# Side-chain edits in a nanobody designed against a STAS/SEC14 domain-containing protein

The target is a STAS/SEC14 domain-containing protein from Actinomycetota.

Target sequence: MRCEWLEENGLRFLCVDYRGGLSKDEMLTLLEQQVGEVEAAGHGARVLILVDPNDRPHPDFLDAVKHAYRERMDPAGAKVAFVGVSGIGRSVVRGLQLMAGGLGALAFPARDKALEYLAR

Starting nanobody, numbered sequentially along the chain: QVQLQESGGGLVQPGGSLRLSCAASGSISSILTMGWYRQPPGKQREWVATISSGGSAKYADSVKGRFAISRDNAKNTVYLQMNDLKPEDTAVYYCNALLVRGVSWGQGTQVTVSS

Predicted starting complex, target first:
């Protein structure tokens, strides 16, 4: 499953897997599923997002991500960690962080560091 | 801008079926996905299903196997076929459309599942 709730070491989090060469349409439907799960959880969801470092997502998807974060993820108090970000993707994640005016989304080199952040 | 109009809600007994429709008008070429949310009485709105313009569909776990989303591109309409309805499916159902720079929402249609 590309979008599922997991629990590790007492941390419950939503794991969303964008890896594997998804099309624009597949990424957009996964994004809406992700946001819907975060909203249904109420406030304070912890979200782990897995991406391929070599992916170059369509600009429409990137714009949709920015809007979803500002209008839906951040108001729901979501705390988001990315794994697999490189190059242009780092600029996107930094933009998400700055858009919220604080620490709502960060990129990490490994899953264990991402989960340490989400547990804080 | 995109305008959305839902229809097809109503009162149904448990185990029954309903088909919701959502017709889109306006700048329909800007729509990236369409989908359904629902708001049960006294609860927060929750995601139900989404379909992309290319036909890729996703469902909430609570409705998988019972609900099916589809689209008719000629009519700019998406449908939600709801089968084996349960009392917990009682909600106002909202259609949405994801745009590049926003989301458009319908006015909602009431679905009530009751004996």
């Amino acid at each position: 499953m590309r979008c599922e709730w997991l629990e590790e070491n007492g941390l419950r989090f939503l794991c969303v897997d964008y890896r594997g060469g998804l099309s624009k349409d597949e990424m957009l439907t996964l994004l809406e599923q992700q946001v819907g799960e975060v909203e249904a959880a109420g406030h304070g969801a912890r979200v782990l997002i897995l991406v391929d470092p070599n992916d170059r997502p369509h600009p429409d998807f990137l714009d949709a991500v920015k809007h979803a974060y500002r209008e839906r993820m951040d108001p729901a108090g979501a705390k988001v960690a990315f794994v697999g970000v490189s190059g242009i993707g780092r600029s996107v994640v930094r933009g998400l962080q700055l858009m919220a005016g604080g620490l709502g989304a960060l990129a990490f080199p490994a899953r264990d560091k991402a989960l340490e952040y989400l547990a804080r | 801008q995109v305008q959305l109009q839902e229809s097809g809600g109503g009162l149904v007994q448990p185990g029954g079926s309903l088909r919701l429709s959502c017709a889109a008008s306006g700048s329909i070429s800007s729509i990236l996905t369409m989908g359904w949310y629902r708001q049960p009485p006294g609860k927060q709105r929750e995601w139900v299903a989404t379909i992309s313009s290319g036909g890729s569909a996703k469902y909430a776990d609570s409705v998988k196997g019972r609900f099916a989303i589809s689209r008719d591109n000629a009519k700019n309409t998406v449908y939600l076929q709801m089968n084996d309805l349960k009392p917990e499916d009682t909600a106002v159902y909202y259609c949405n459309a994801l745009l590049v720079r926003g989301v458009s929402w319908g006015q909602g249609t009431q679905v009530t599942v009751s004996s």

Every structure and binding effect described here is predicted by computation, and none is measured.

## The binder's CDR3 and CDR2 loops

Trial 1 makes R101V in CDR3 of the starting design, the first reference. That design has no reliable placement on the target, so R101 has no assignable partner. The edit is predicted to be damaging. The variant is also unplaced, leaving no contacts to explain the decline.

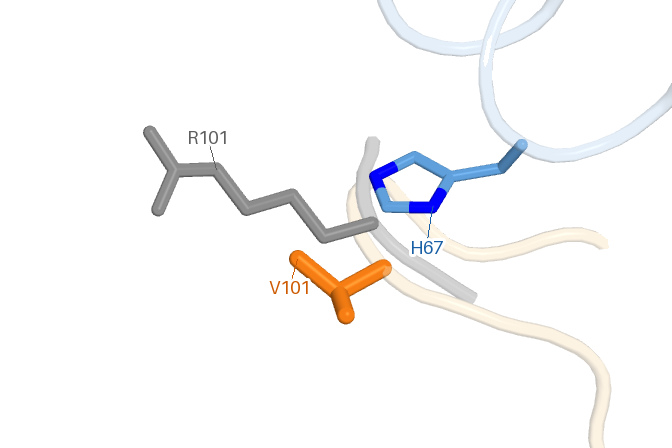
R101V near target H67, with the old side chain gray, the new one orange and target residues blue, as in all close-ups. In every panel, a dashed line is a polar contact in that particular model; some don't hold up in repeat predictions, and the text doesn't count them.

Trial 2 tests T50Y, replacing a small CDR2 residue of unknown contacts with an aromatic one. The prediction is that this is damaging. The binder still finds no definite position.

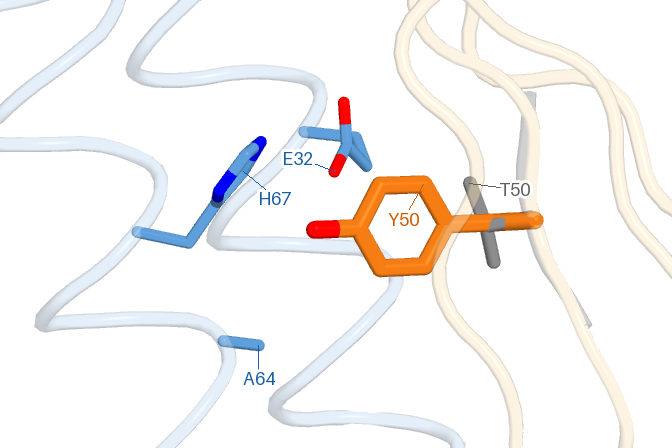
T50Y with target E32, A64 and H67, the old binder overlaid on the new pose.

In trial 3, S56K adds a positive charge to CDR2, where the serine has no established partner. Lysine is predicted to be damaging. With the complex still uncertain, the cause is unclear.

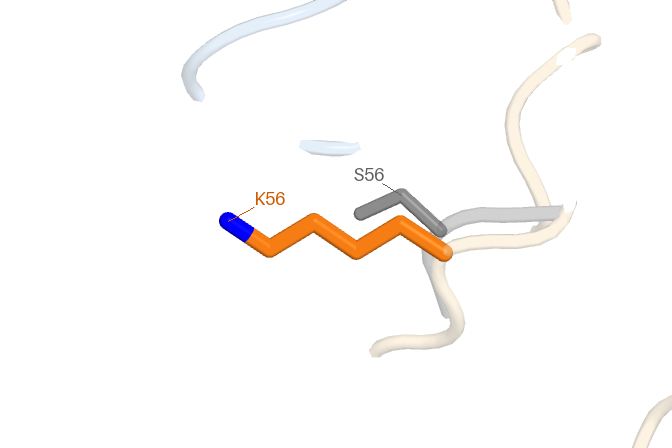
S56K, the old binder overlaid on the new pose, with no target residue close enough to draw.

Trial 4 lengthens another CDR2 serine of unknown contacts with S52Q. The substitution is predicted to be damaging, and it yields no dependable model of the interface.

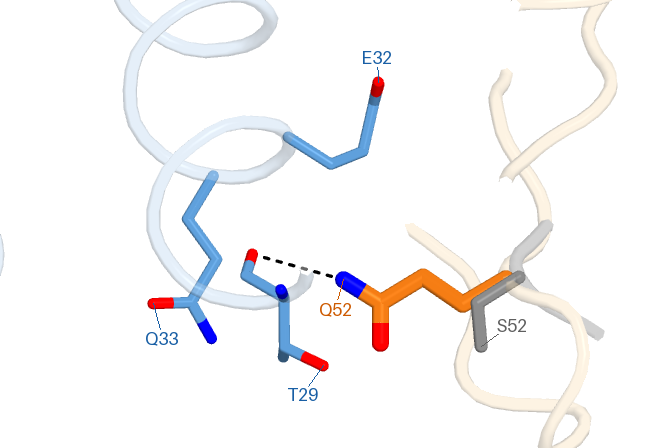
S52Q with target T29, E32 and Q33, the old binder overlaid on the new pose.

## CDR1, CDR3 and both sides of the CDR2 hairpin

Trial 5 pairs L32Q in CDR1 with V100I in CDR3, neither at a position with defined contacts. Together they are predicted to be damaging. The pose stays unresolved, and the two effects cannot be separated.

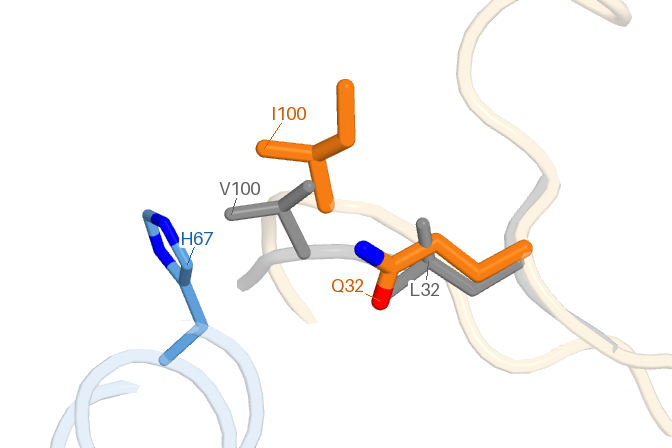
V100I and L32Q with target H67, the old binder overlaid on the new pose.

Trial 6 makes K58L at the end of CDR2, where the lysine has no known partner. This edit is predicted to be strongly advantageous, and the variant becomes the reference. The binder now takes a well-defined position, with its L58 resting against target T29 and L30. The threonine's methyl group and the leucine offer a small nonpolar patch, which probably suits a compact hydrophobic side chain better than a flexible, charged one.

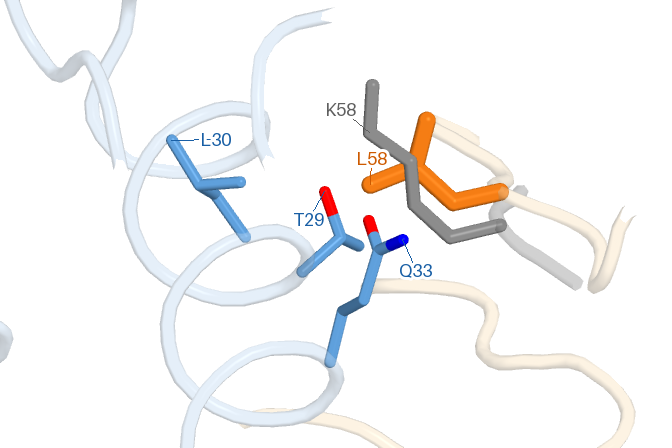
K58L with target T29, L30 and Q33.

Trial 7 combines L32Q and S52R. In the reference, binder L32 lies against target L28 and D60, and binder S52 against target D25. The pair is predicted to be severely damaging, and the defined pose disappears. Glutamine may weaken the hydrophobic contact with target L28, or arginine may be too long for its site despite the neighboring negative charge.

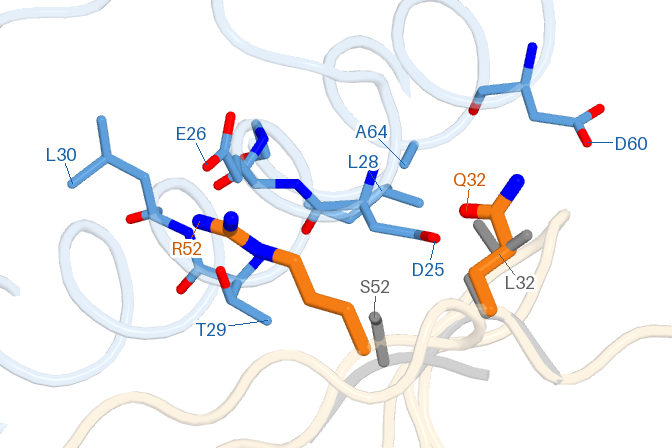
L32Q and S52R overlaid on the reference pose, with target residues including D25, L28 and D60.

Trial 8 returns to T50Y, now in a binder whose T50 sits against target T29 and E32. Tyrosine is predicted to be highly damaging, and the model can no longer place the binder. The threonine already meets the target helix, so a large ring probably has no room.

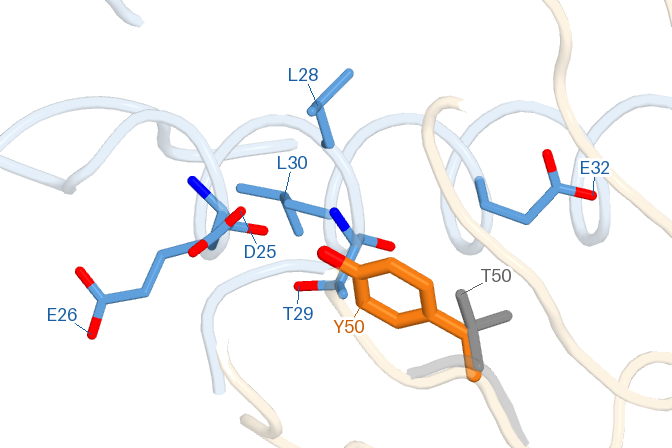
T50Y overlaid on the reference pose, with target residues including T29 and E32.

Trial 9 makes L58K together with L98R in CDR3. Binder L58 covers target T29 and L30, while binder L98 only grazes target L28, E32 and A64. The combination is predicted to be very damaging and leaves no reliable pose. Restoring the starting lysine could account for this alone, so the trial says little about arginine at position 98.

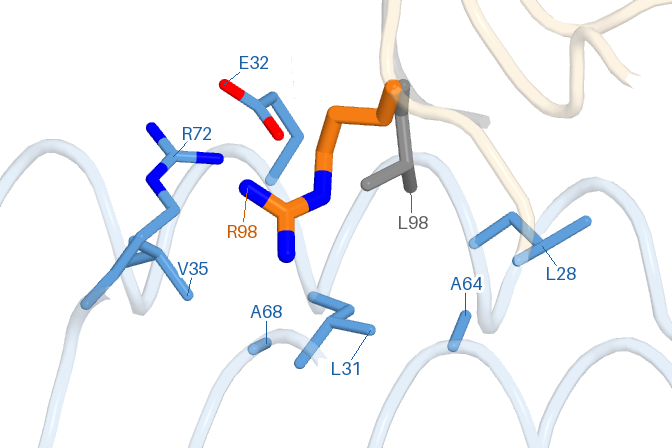
L98R overlaid on the reference pose, with target residues including L28, E32 and A64.

In trial 10, L58F puts an aromatic ring in place of the leucine that meets target T29 and L30. The swap is predicted to be strongly damaging. Binder F58 keeps target T29 but loses L30, and the contacts of binder L32 with target D60 and binder S56 with target D25 also go. In exchange, the backbone of binder G54 hydrogen-bonds to target D25 and binder V100 meets target D63. The ring seems to shift the binder, suggesting that position 58 needs leucine's shape as well as its hydrophobicity.

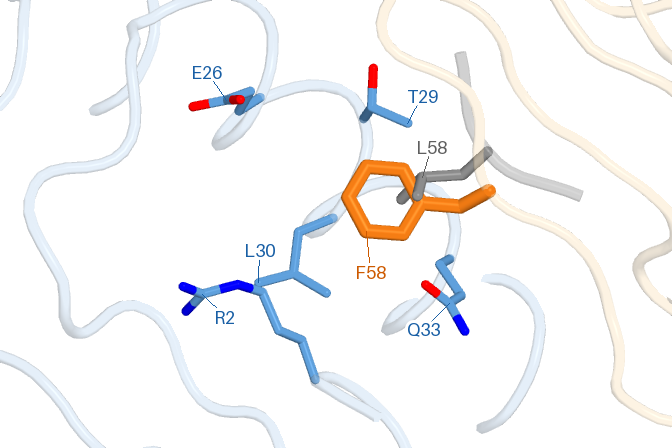
L58F with target residues including T29, L30 and Q33.

## The CDR2 turn and neighboring loops

Trial 11 introduces S52Y and R101V. Binder S52 contacts target D25, and binder R101 just reaches target H67. The two edits are predicted to be severely damaging, and the placement becomes uncertain. Crowding by tyrosine is plausible, but valine at 101 is also unfavorable in trial 1, so either could contribute.

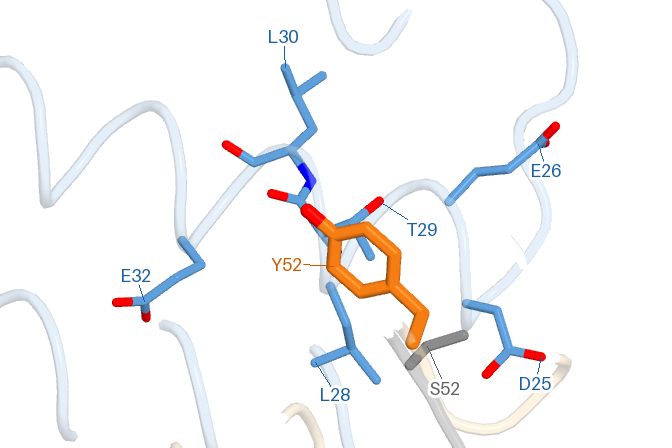
S52Y overlaid on the reference pose, with target residues including D25, L28 and T29.

Trial 12 makes S53R at a CDR2 serine that only brushes target D25. Arginine is predicted to be tolerated, with essentially no change, and is not carried forward. It makes no consistent target contact, although the backbone of binder G54 gains a hydrogen bond to target D25. The side chain probably points into solvent, so the nearby acid does not give it a lasting salt bridge.

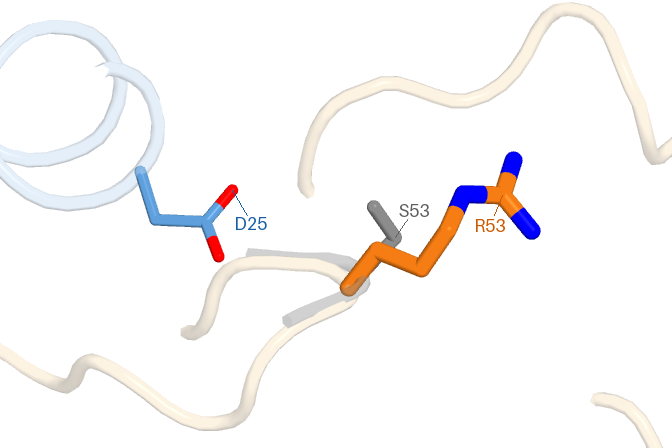
S53R with target D25.

Trial 13 couples T33S in CDR1 with S52I. The binder's threonine leans on target L28 and its serine on target D25. The predicted effect is highly damaging, with no definite pose remaining. T33S removes a methyl group beside a hydrophobic residue, while S52I puts nonpolar bulk beside a carboxylate, and either could be responsible.

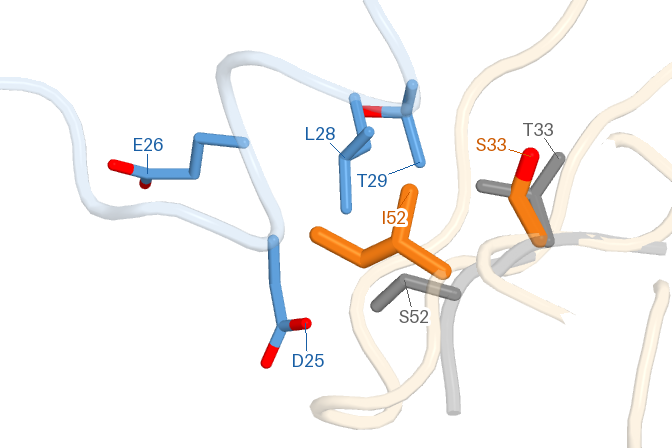
T33S and S52I overlaid on the reference pose, with target D25, E26, L28 and T29.

Trial 14, L32G, removes the CDR1 side chain that contacts target L28 and D60. On its own, this is predicted to be severely damaging. The binder loses its settled position, probably because glycine gives up the hydrophobic contact and may also loosen the loop.

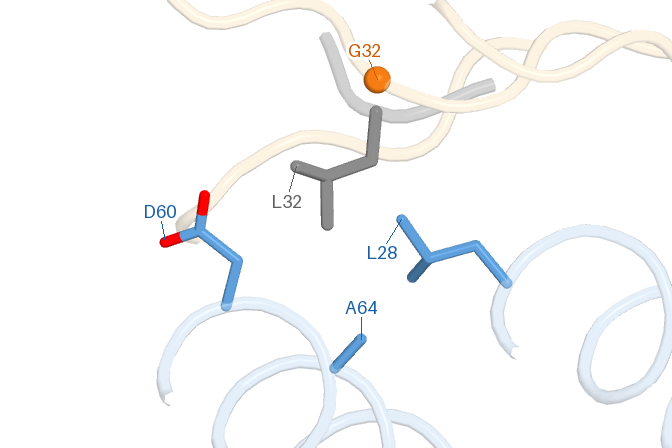
L32G overlaid on the reference pose, with target L28, D60 and A64.

## CDR3 and the target's D60–R72 helix

Trial 15 shortens the binder residue that just reaches target H67, through R101S. The edit is predicted to be tolerated, performing about as well as the reference, which stays in place. Serine keeps a marginal contact with target H67, and binder V100 gains one with target D60. Arginine's length and charge appear dispensable in this pose, though the contacts do not explain why valine fares poorly in trial 1.

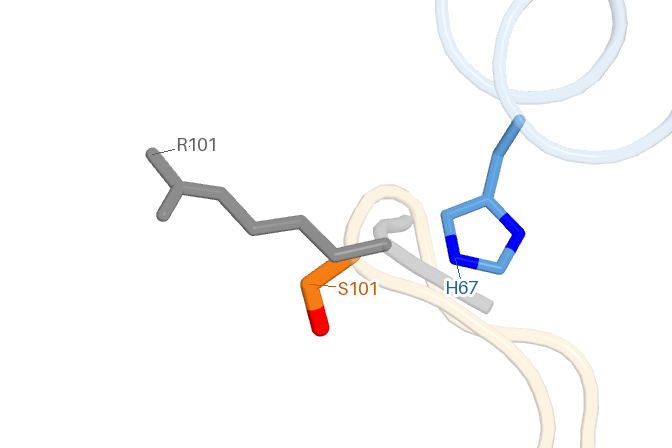
R101S with target H67.

Trial 16 makes V100I and V103T in CDR3. Binder V100 lightly touches target D63 and A64, and binder V103 is in similarly faint contact with target R72. The pair is predicted to be advantageous, and both edits join K58L in the new reference. Binder T103 hydrogen-bonds to target R72, while binder I100 extends its light contacts to target D60 and H67. Threonine keeps roughly valine's shape and adds a hydroxyl that can accept a hydrogen bond from arginine. That is a likely source of the gain, but the larger isoleucine may also help, and neither edit is tested alone.

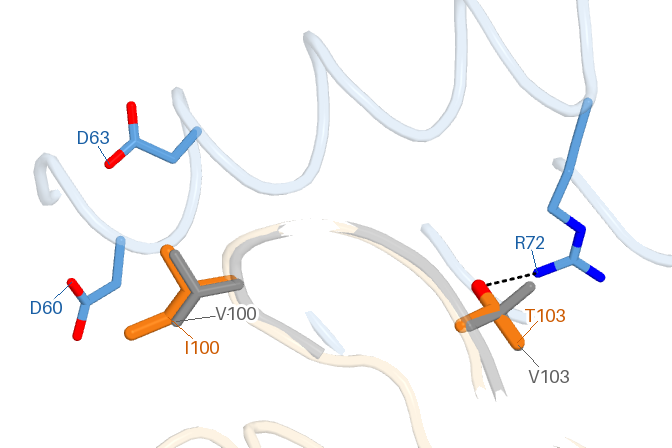
V100I and V103T with target D60, D63 and R72.

## The loops facing target D25–E32

Trial 17 introduces two aromatic residues, L32F in CDR1 and I51Y in CDR2. Binder L32 rests on target L28 and D60, whereas binder I51 only skims target T29. The result is predicted to be strongly damaging. Binder F32 retains both partners, but Y51 has no persistent target contact. Binder Q44 gains a contact with target G42, and binder R101 loses target H67, against which it lies in the current reference. These distant changes suggest that the added bulk tilts the binder, though they do not show which ring is responsible.

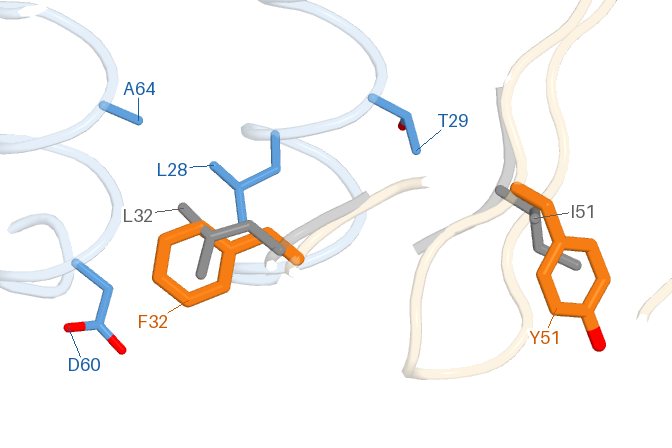
L32F and I51Y with target L28, T29, D60 and A64.

Trial 18 tests S52Y alone, at the binder serine adjoining target D25. Tyrosine is predicted to be very damaging, and the complex is no longer well defined. This edit is therefore sufficient to upset the pose. Glutamine, arginine and isoleucine at this position also appear only in poorer variants, consistent with a tight space that favors a small residue.

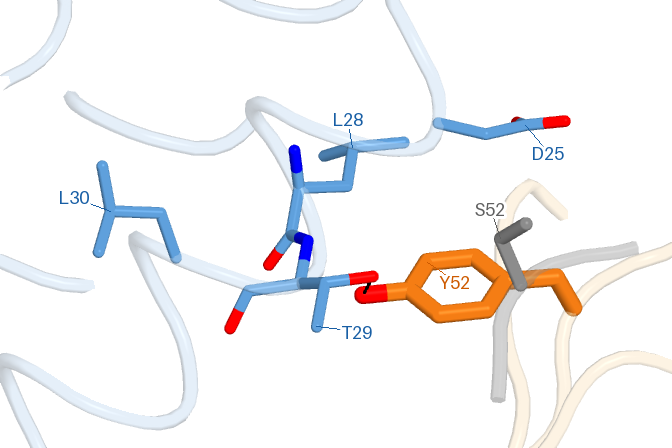
S52Y with target D25, L28, T29 and L30.

Trial 19 joins T50L with R101T. Binder T50 contacts target T29 and E32, and binder R101 lies along target H67. The combination is predicted to be highly damaging. Binder L50 keeps both partners and adds target Q33, while binder T101 only grazes target H67 and E71. Binder W47 gains contact and a hydrogen bond with target E37, and the backbone of binder G54 bonds to target D25. However, binder S56 loses target D25 and binder L58 loses target L30, as in trial 10. The larger residue at 50 may displace CDR2, which would fit the tyrosine results, but a contribution from R101T cannot be excluded.

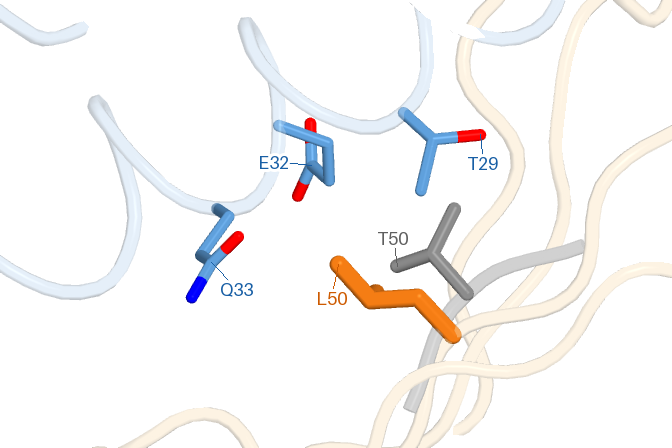
T50L with target T29, E32 and Q33.

## The interface as a whole

The best design is that of trial 16, carrying K58L, V100I and V103T. It is predicted to be far better than the start and has a confidently modelled interface.

Final sequence: QVQLQESGGGLVQPGGSLRLSCAASGSISSILTMGWYRQPPGKQREWVATISSGGSALYADSVKGRFAISRDNAKNTVYLQMNDLKPEDTAVYYCNALLIRGTSWGQGTQVTVSS

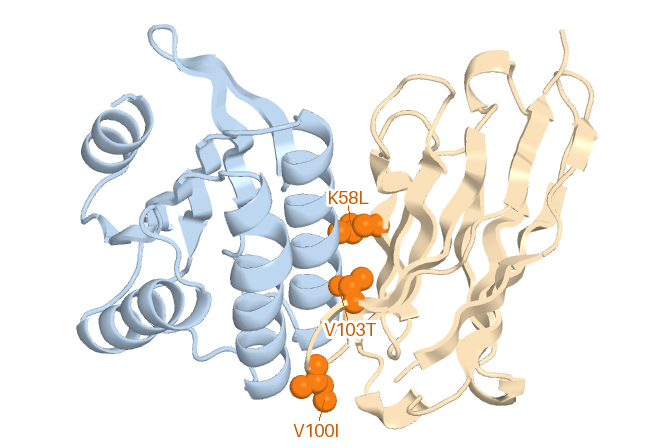
The final complex, with the target pale blue, the binder pale orange and the side chains that differ from the start as orange spheres.

The predictions favor a binder that fits closely along the target helix from D25 to G36. The clearest preference is for leucine at binder position 58, covering target T29 and L30, where both lysine and phenylalanine do much worse. Binder L32 and T33 cover target L28, and the predictions support keeping the leucine in particular. Small polar residues suit the rest of CDR2, with binder T50 against target T29 and E32, and binder S52 and S56 against target D25.

Hydrogen bonds complete the modelled interface. Binder Y37 bonds to target E32, including its backbone, and to target R72, while also contacting target G36. Binder N96 bonds to target E32, and binder W47 rests on target Q33. These three binder positions are never edited, so their importance is inferred from the structure only. In CDR3, the predictions favor isoleucine at 100 together with a threonine at 103 that bonds to target R72.

Binder positions 53 and 101 allow some variation, accepting arginine and serine respectively without a predicted gain. The changes to avoid are added bulk at 50 or 52, removal of the side chain at 32, and lysine or phenylalanine at 58. Here, new contacts elsewhere do not appear to make up for losing the fit of binder L58 against target L30.